The target is a DUF3263 domain-containing protein from Actinomycetes, possibly a single domain of it.

Target sequence: MPCQDELSAEERAILEVETSWWTIAATKERAIEQRLGISTTRYYLLLSQLLDDERAWHYDPPLIGRLRDLRDQRLAERGSTVFPENSHIR

Starting nanobody, numbered sequentially along the chain: QVQLQQSGGGLVQAGGSLRLSCAASGRTSSIYAMGWFRQAPGKEREFVGGIQWYNGRTTYADSVRGRFTISRDDAKATVYLQMNSLKPEDTAVYYCATAVEYLVGGSRISENIWGQGTQVTVSS

The predicted pose of the binder on its target:
Amino acid sequence: MPCQDELSAEERAILEVETSWWTIAATKERAIEQRLGISTTRYYLLLSQLLDDERAWHYDPPLIGRLRDLRDQRLAERGSTVFPENSHIR
Amino acid sequence: QVQLQQSGGGLVQAGGSLRLSCAASGRTSSIYAMGWFRQAPGKEREFVGGIQWYNGRTTYADSVRGRFTISRDDAKATVYLQMNSLKPEDTAVYYCATAVEYLVGGSRISENIWGQGTQVTVSS
């Protein structure tokens, strides 16, 4: 049985939104709706699966590399409730 | 945070050229794209062109393709817009924009940061 070597149209569209949402719509959520017509929750579920997918890596290595780094920064910040750009929380 | 400083712009005759620049400072590691929008009087702001920082890929609006060129200086976090063969319909305020993305406390922050704008006027 041949492995699927290419991303689906939906998978490619998700990666396109990650790179270009800022040119498509005023917000990322609106760009997701306009381009894909899916919920934000489903969008991020599918994106998280793509981050660990070799097909996505081969499709756009710089993008996947950046998104994995962003994920790794999130893990490094686990347990923090203080945002760096906010001075104080009362 | 990221701050943007634009330079360039001004008055030029049709057929002429201008070069705009936009320098980012601050948390520049969060930048994943930079580019240009423009807004003519009485019209909505429109995308002109941009570059994805992590791969260098450029994208242009159809109305400027072949006439405008985006380039960058990675070390200075600066993007340039070379505008050639200018037409009166290119007259607008040009805004540099940067798309930034980072995580704070597990939350993804995705936002556009805008420059102050610069007037470009193309006379016939």
């Amino acid at each position: 049985m041949p492995c699927q070597d290419e991303l689906s149209a939906e998978e490619r569209a998700i990666l396109e939104v990650e790179t270009s949402w800022w040119t498509i719509a005023a917000t990322k959520e609106r760009a997701i709706e306009q381009r894909l017509g899916i919920s934000t929750t489903r969008y991020y579920l599918l994106l998280s699966q793509l981050l660990d997918d070799e097909r996505a890596w081969h499709y756009d290595p710089p993008l996947i590399g950046r998104l994995r780094d962003l994920r790794d920064q999130r893990l490094a910040e686990r347990g923090s409730t203080v945002f760096p750009e906010n001075s104080h929380i009362r | 945070q990221v701050q943007l400083q634009q330079s360039g712009g001004g008055l030029v005759q049709a057929g002429g050229s201008l070069r705009l620049s936009c320098a980012a400072s601050g948390r520049t590691s969060s930048i994943y794209a930079m580019g240009w929008f423009r807004q003519a009087p009485g019209k909505e702001r429109e995308f002109v062109g941009g570059i994805q920082w992590y791969n260098g890929r450029t994208t242009y609006a159809d109305s400027v393709r072949g006439r405008f060129t985006i380039s960058r200086d990675d070390a200075k976090a600066t993007v340039y817009l070379q505008m050639n063969s200018l037409k009166p319909e290119d007259t607008a305020v040009y805004y540099c924009a940067t798309a930034v993305e980072y995580l704070v406390g597990g939350s993804r922050i995705s936002e556009n940061i805008w420059g102050q704008g610069t007037q470009v006027t193309v006379s016939s």

Every structure and binding verdict here came from computation, not from experiment.

The first round made the mutation Y32F in the binder's CDR1, where Tyr32 had hydrogen-bonded to the target's Trp21 and packed against Trp21 and Arg66. Modelled in complex with the target, the variant seemed a stronger binder, and it became the current lead. Phe32 gave up the hydrogen bond but kept the packing and added the target's Trp22, suggesting that this spot valued a nonpolar ring more than a hydroxyl.

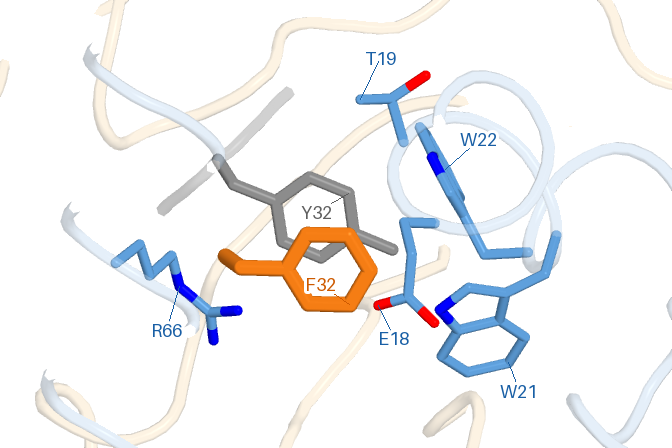
Y32F beside the target's Trp21, Trp22 and Arg66, with the old side chain in gray, the new one in orange and target residues in blue. In every panel, a dashed line is a polar contact in that particular model; the text counts only contacts that most of the models share.

Round two paired A33V in CDR1 with E101W in CDR3. Ala33 had packed against the target's Trp22, while Glu101 formed salt bridges with its Lys28 and Arg66, close to the like-charged Glu18. Compared with the current lead, the pair was predicted to reduce affinity sharply and was dropped. No reliable binding pose emerged. Crowding at Trp22 or the loss of the salt bridges could each have been responsible.

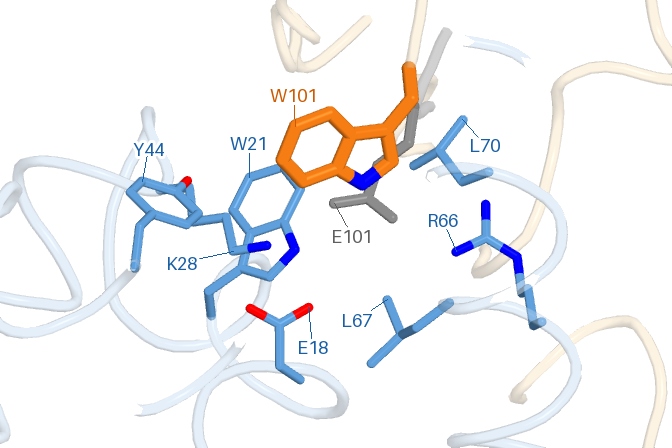
E101W overlaid on the earlier pose, near the target's Glu18, Lys28 and Arg66.

Next came G106M and S110Y, both in CDR3. Gly106 had grazed the target's Arg74 and Glu77, and Ser110 lay against its Trp21 and Lys28. Per the model, binding moved downward, so the lead stood. Met106 reached the target's Arg78 and Tyr110 kept the serine's partners, but the binder's Glu101 lost its salt bridge to Lys28 and Phe32 lost contact with Trp21. The added bulk may have nudged these neighbours out of place.

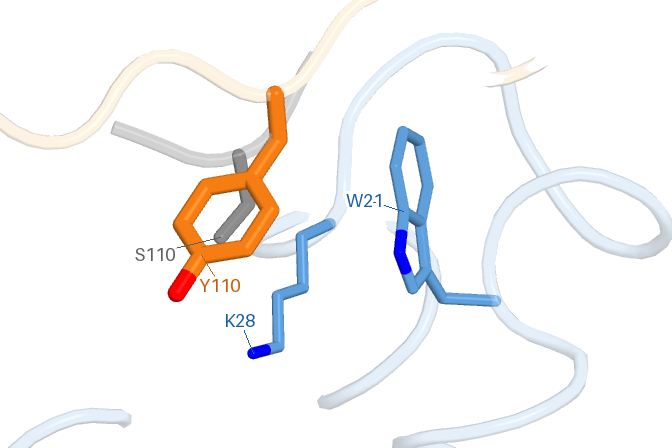
S110Y with the target's Trp21 and Lys28.

Round four tried G105R, at a CDR3 glycine that only brushed the target's Glu77. From the prediction, I'd call it neutral for binding, and it was not kept. Arg105 skimmed the target's Glu77 and Phe83 without forming a salt bridge, while the binder's Arg108 lost its packing on Leu70. The new charge apparently found no firm partner.

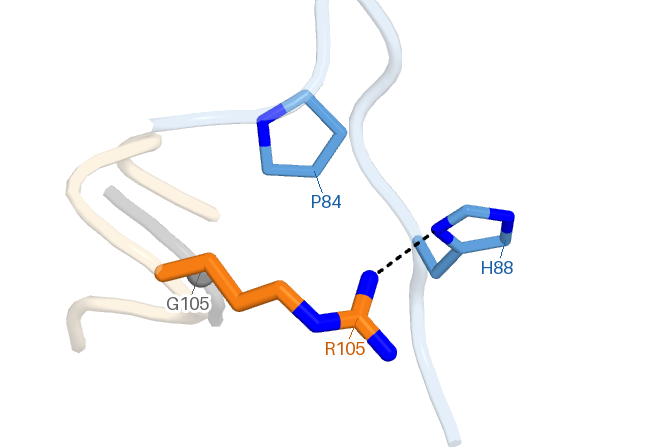
G105R near the target's Pro84 and His88, with the old binder overlaid on the new pose.

Round five combined Q52T in CDR2 with R108L in CDR3. Gln52 had made only glancing contact with the target's Thr19. Arg108 had a salt bridge to the target's Glu18 and packed on Leu70, but also sat near the positive Lys28. In this binder, the pair boosted predicted binding and gave a new lead.

Thr52 and Leu108 touched Thr19 and Leu70 only lightly, and the binder's Phe32 and Leu103 lost contact with Trp21 and Leu70, respectively. Relief of repulsion from Lys28 may have outweighed these losses, though neither mutation was tested alone.

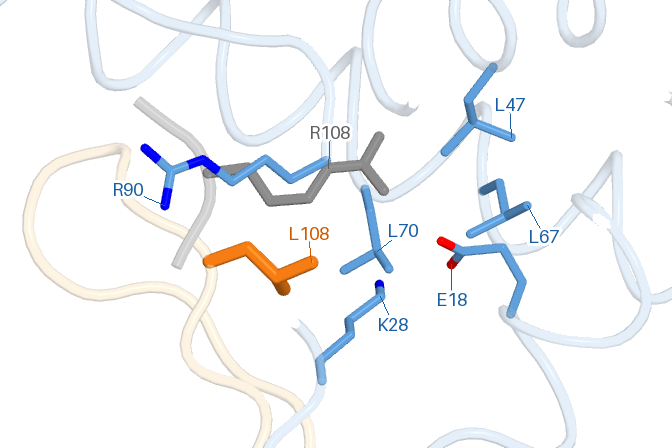
R108L among the target's Glu18, Lys28 and Leu70.

V100L and S110P followed, both in CDR3. Val100 had just reached the target's Trp21, and Ser110 packed against Trp21 and Lys28. The modelled variant looked like a much weaker binder and was set aside. It had no dependable pose to inspect. Proline restricts the backbone and leucine needs more room than valine, so either might have distorted the loop.

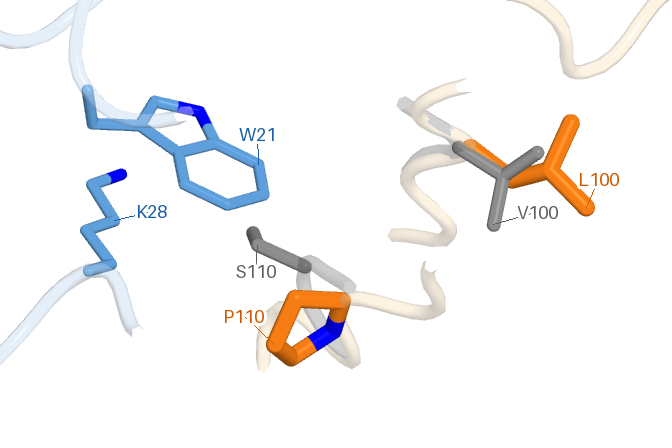
S110P and V100L overlaid on the earlier pose, beside the target's Trp21 and Lys28.

Round seven returned to CDR1 with F32D. In the current lead, Phe32 rested against the target's Thr19, Trp22 and Arg66. The mutation was predicted to cut affinity severely and was discarded, with no credible pose found. Although aspartate could in principle pair with Arg66, it removed the broad ring that both tyrosine and phenylalanine supplied, and probably put a charge against a largely nonpolar surface.

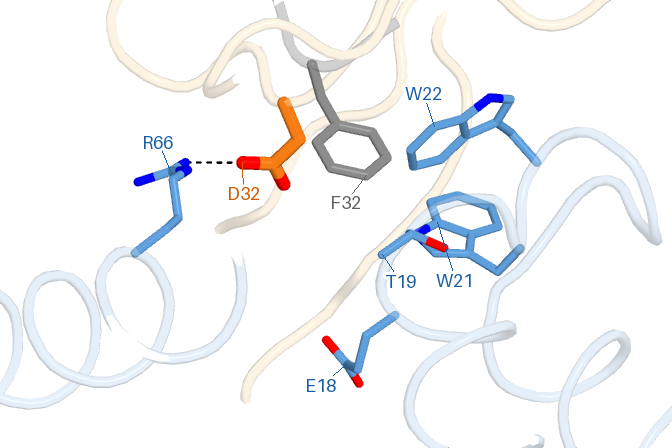
F32D with the target's Thr19, Trp21, Trp22 and Arg66.

Round eight made A99V and G105S in CDR3. Ala99 had nestled against the target's Trp21 and Trp22, while Gly105 grazed its Glu77. Computed binding fell far below that of the current lead, which stayed in place. The model could not settle on a complex. A branched valine may not have fitted beside the tryptophans, but a contribution from the serine could not be excluded.

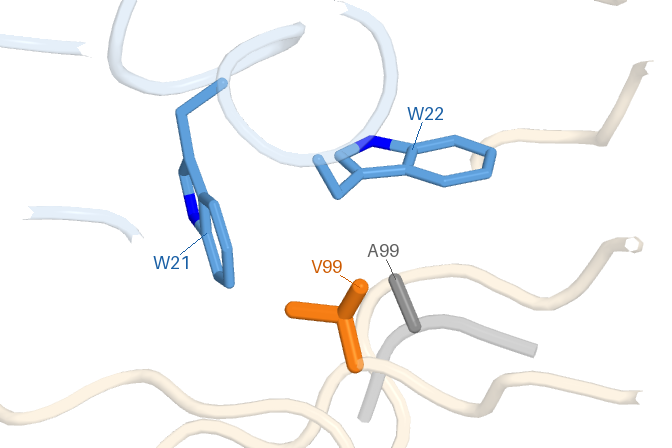
A99V next to the target's Trp21 and Trp22.

Then came G106R in CDR3, where the glycine's backbone was by now hydrogen-bonded to the target's Arg74 and Glu77. I'd call the predicted result a draw, and the glycine stayed. Arg106 retained the backbone bond to Arg74 but not the one to Glu77, and the binder's Leu103 also lost touch with Glu77. The position evidently could hold a long side chain, though this one added nothing useful.

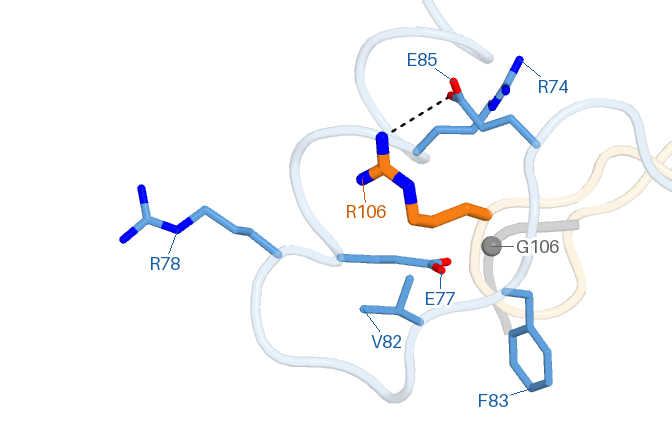
G106R near the target's Arg74, Glu77 and Arg78.

Round ten joined A33F in CDR1 to Y54F in CDR2. Ala33 had sat against the target's Trp22, and Tyr54 covered its Pro62, Leu63 and Arg66. Together the mutations greatly reduced predicted binding and were not carried forward. No trustworthy pose remained. I suspect the big ring at position 33, since Y54F removed only a hydroxyl, but the pairing left that unproven.

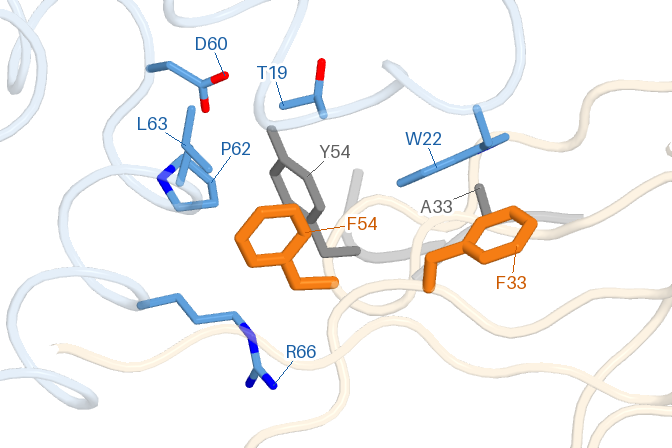
Y54F and A33F with the target's Trp22, Pro62, Leu63 and Arg66.

Round eleven tested L103R, at a CDR3 leucine lying against the target's Gln73, Arg74 and Glu77. In the modelled complex, the variant seemed no different as a binder, so the lead was unchanged. Arg103 still packed on Gln73 and Arg74 and gained a hydrogen bond to the backbone of the target's Leu70. It also brought a positive charge close to Arg74, which may have cancelled the gain.

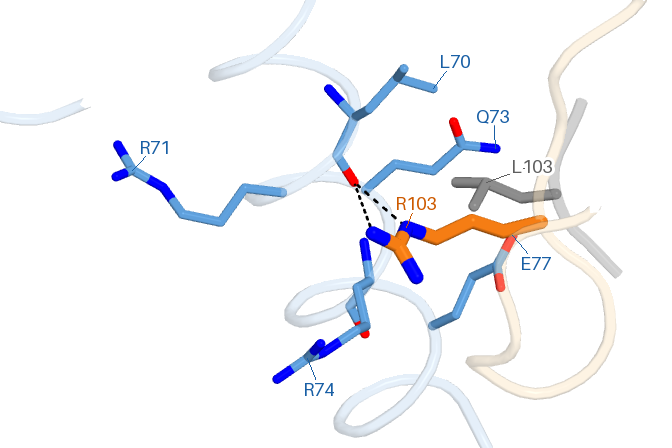
L103R alongside the target's Leu70, Gln73, Arg74 and Glu77.

G35I in CDR1 and V100Q in CDR3 were tried next. Gly35 had lightly touched the target's Trp22, as Val100 had its Trp21. This pair was expected to lower affinity drastically and was rejected. Without a convincing pose, the cause was uncertain. Isoleucine may have filled space that Trp22 needed, or glutamine may have unsettled the base of CDR3.

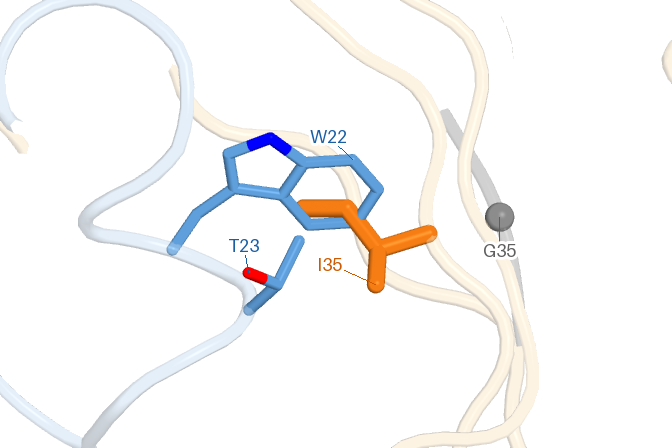
G35I overlaid on the earlier pose, by the target's Trp22 and Thr23.

Round thirteen made L108Y in CDR3, where the leucine only skimmed the target's Leu70. According to the model, binding went down, and Leu108 was retained. Tyr108 packed more fully on Leu70, but the binder's Gly106 lost its backbone hydrogen bond to the target's Glu77. The larger ring may have won its contact by shifting the loop.

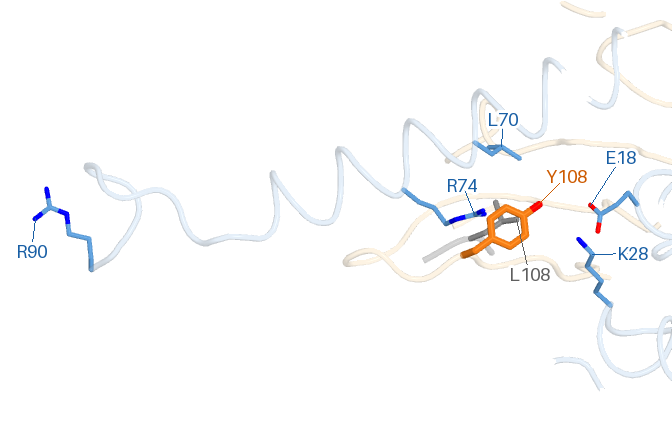
L108Y with the target's Lys28, Leu70 and Arg74.

Round fourteen brought Y54Q in CDR2 and G106P in CDR3. Tyr54 had spanned the target's Pro62, Leu63 and Arg66, and Gly106 made backbone hydrogen bonds to its Arg74 and Glu77. On the computed evidence, I'd call the pair a loser for binding, and the lead held.

Gln54 touched only Pro62, and Pro106 merely brushed the target's Arg74 and Arg78. The binder's Phe32 regained Trp21, but Leu103 lost Glu77. Both mutations plausibly hurt, since glutamine lacks a flat aromatic face and proline is rigid and has no backbone NH to donate.

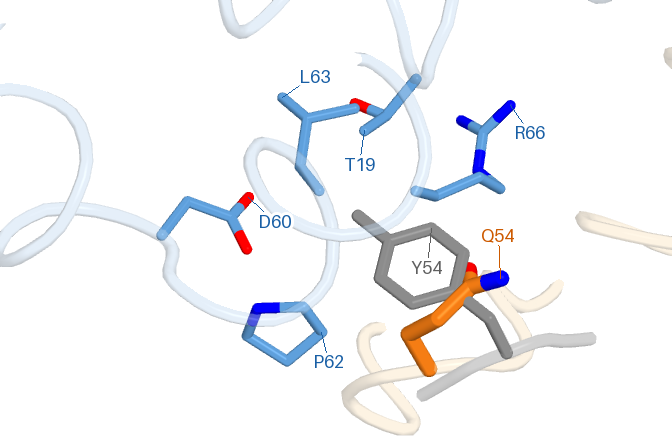
Y54Q near the target's Pro62, Leu63 and Arg66.

Round fifteen changed CDR3 neighbours with Y102D and L103I. Tyr102 had no persistent contact with the target, whereas Leu103 packed against its Gln73, Arg74 and Glu77. The pair strengthened predicted binding and became the current lead. Ile103 kept the same partners and Asp102 still made no lasting contact, so the contacts did not explain the gain or show which mutation mattered.

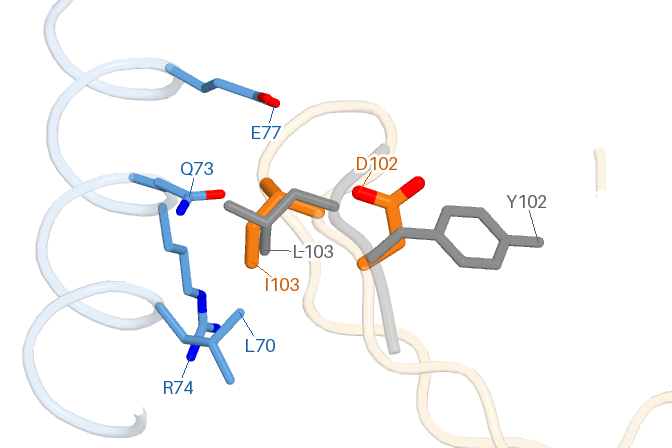
L103I and Y102D with the target's Gln73, Arg74 and Glu77.

Round sixteen tried G105L, at the CDR3 glycine on the fringe of the target's Glu77. As modelled, the variant appeared to be a weaker binder and was left behind. Leu105 also just grazed Glu77. Because arginine had been tolerated here, size alone was an unlikely cause, and a greasy side chain may simply have been a poor match for an acidic neighbour.

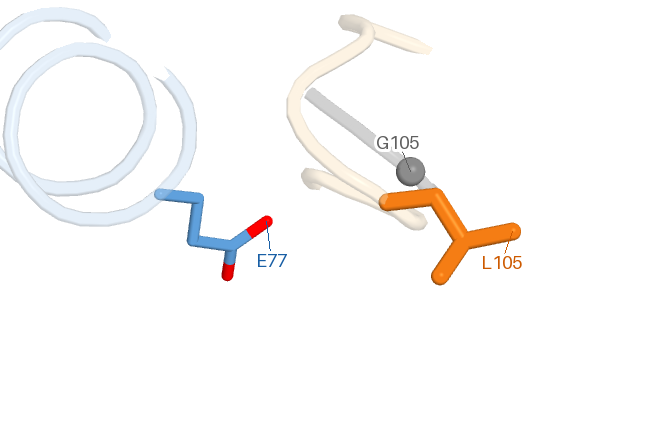
G105L beside the target's Glu77.

Round seventeen paired G26T in CDR1 with S107H in CDR3. Gly26 had no stable contact with the target, and Ser107 lightly touched its Arg74. Against the current lead, the mutations were predicted to enhance affinity, and both were kept. Neither new residue held a contact of its own, but the binder's Ile103 now also packed on the target's Leu70, hinting at an indirect adjustment of the loop.

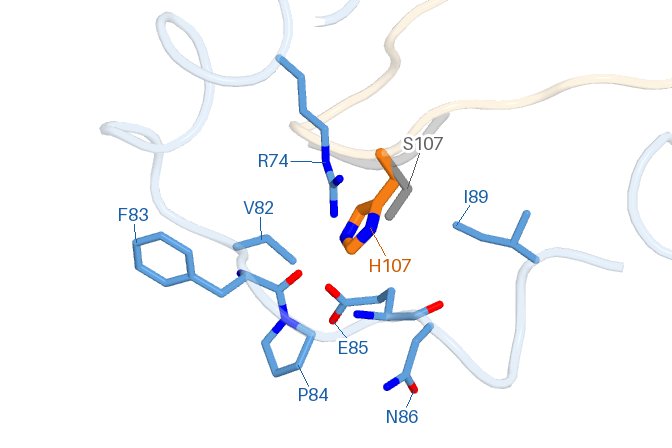
S107H near the target's Arg74, Phe83 and Glu85.

That design was the best overall, carrying G26T, Y32F, Q52T, Y102D, L103I, S107H and R108L. It was predicted to bind far better than the starting nanobody, although confidence in its modelled interface was only moderate.

Final sequence: QVQLQQSGGGLVQAGGSLRLSCAASTRTSSIFAMGWFRQAPGKEREFVGGITWYNGRTTYADSVRGRFTISRDDAKATVYLQMNSLKPEDTAVYYCATAVEDIVGGHLISENIWGQGTQVTVSS

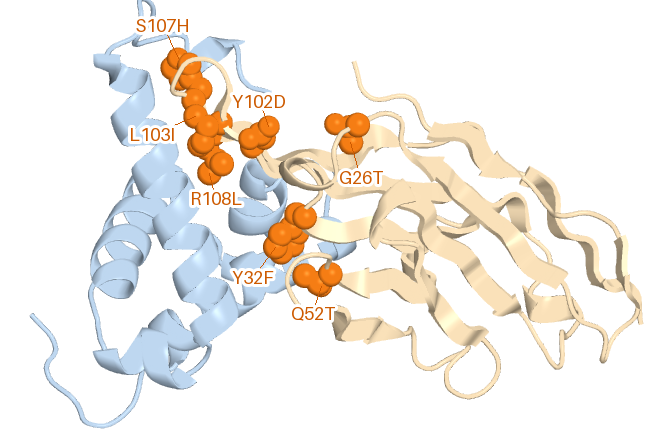
The whole final complex, with the target in pale blue, the binder in pale orange and side chains that differ from the start as orange spheres.

For this target, the predictions favored a close, mostly nonpolar fit around its Trp21 and Trp22. On the binder, that meant an aromatic ring at position 32, with phenylalanine preferred to tyrosine and aspartate strongly disfavored. The small Ala33 and Ala99 packed alongside, and the framework's Phe37 and Phe47 met the target's Trp22 and Thr23. Every variant that enlarged binder position 33, 35, 99 or 100 fared far worse, though always with a second mutation present.

Around that core, the favored design kept Tyr54 over the target's Pro62, Leu63 and Arg66, and an acidic Glu101 bridging its Lys28 and Arg66. Medium-sized aliphatic residues, Ile103 and Leu108, covered the target's helix around Leu70. Backbone hydrogen bonds ran from the binder's Gly105 and Gly106 to Glu77, from Gly106 to Arg74, and from Ser110 to Lys28, while Asn112 bonded to the target's backbone at Trp22, Ala25 and Ala26.

The predictions favored leaving those small CDR3 residues alone. Arginine at 103, 105 or 106 brought no benefit, leucine at 105 and tyrosine at 108 were setbacks, and variants containing proline or methionine at 106, or proline or tyrosine at 110, all lost ground.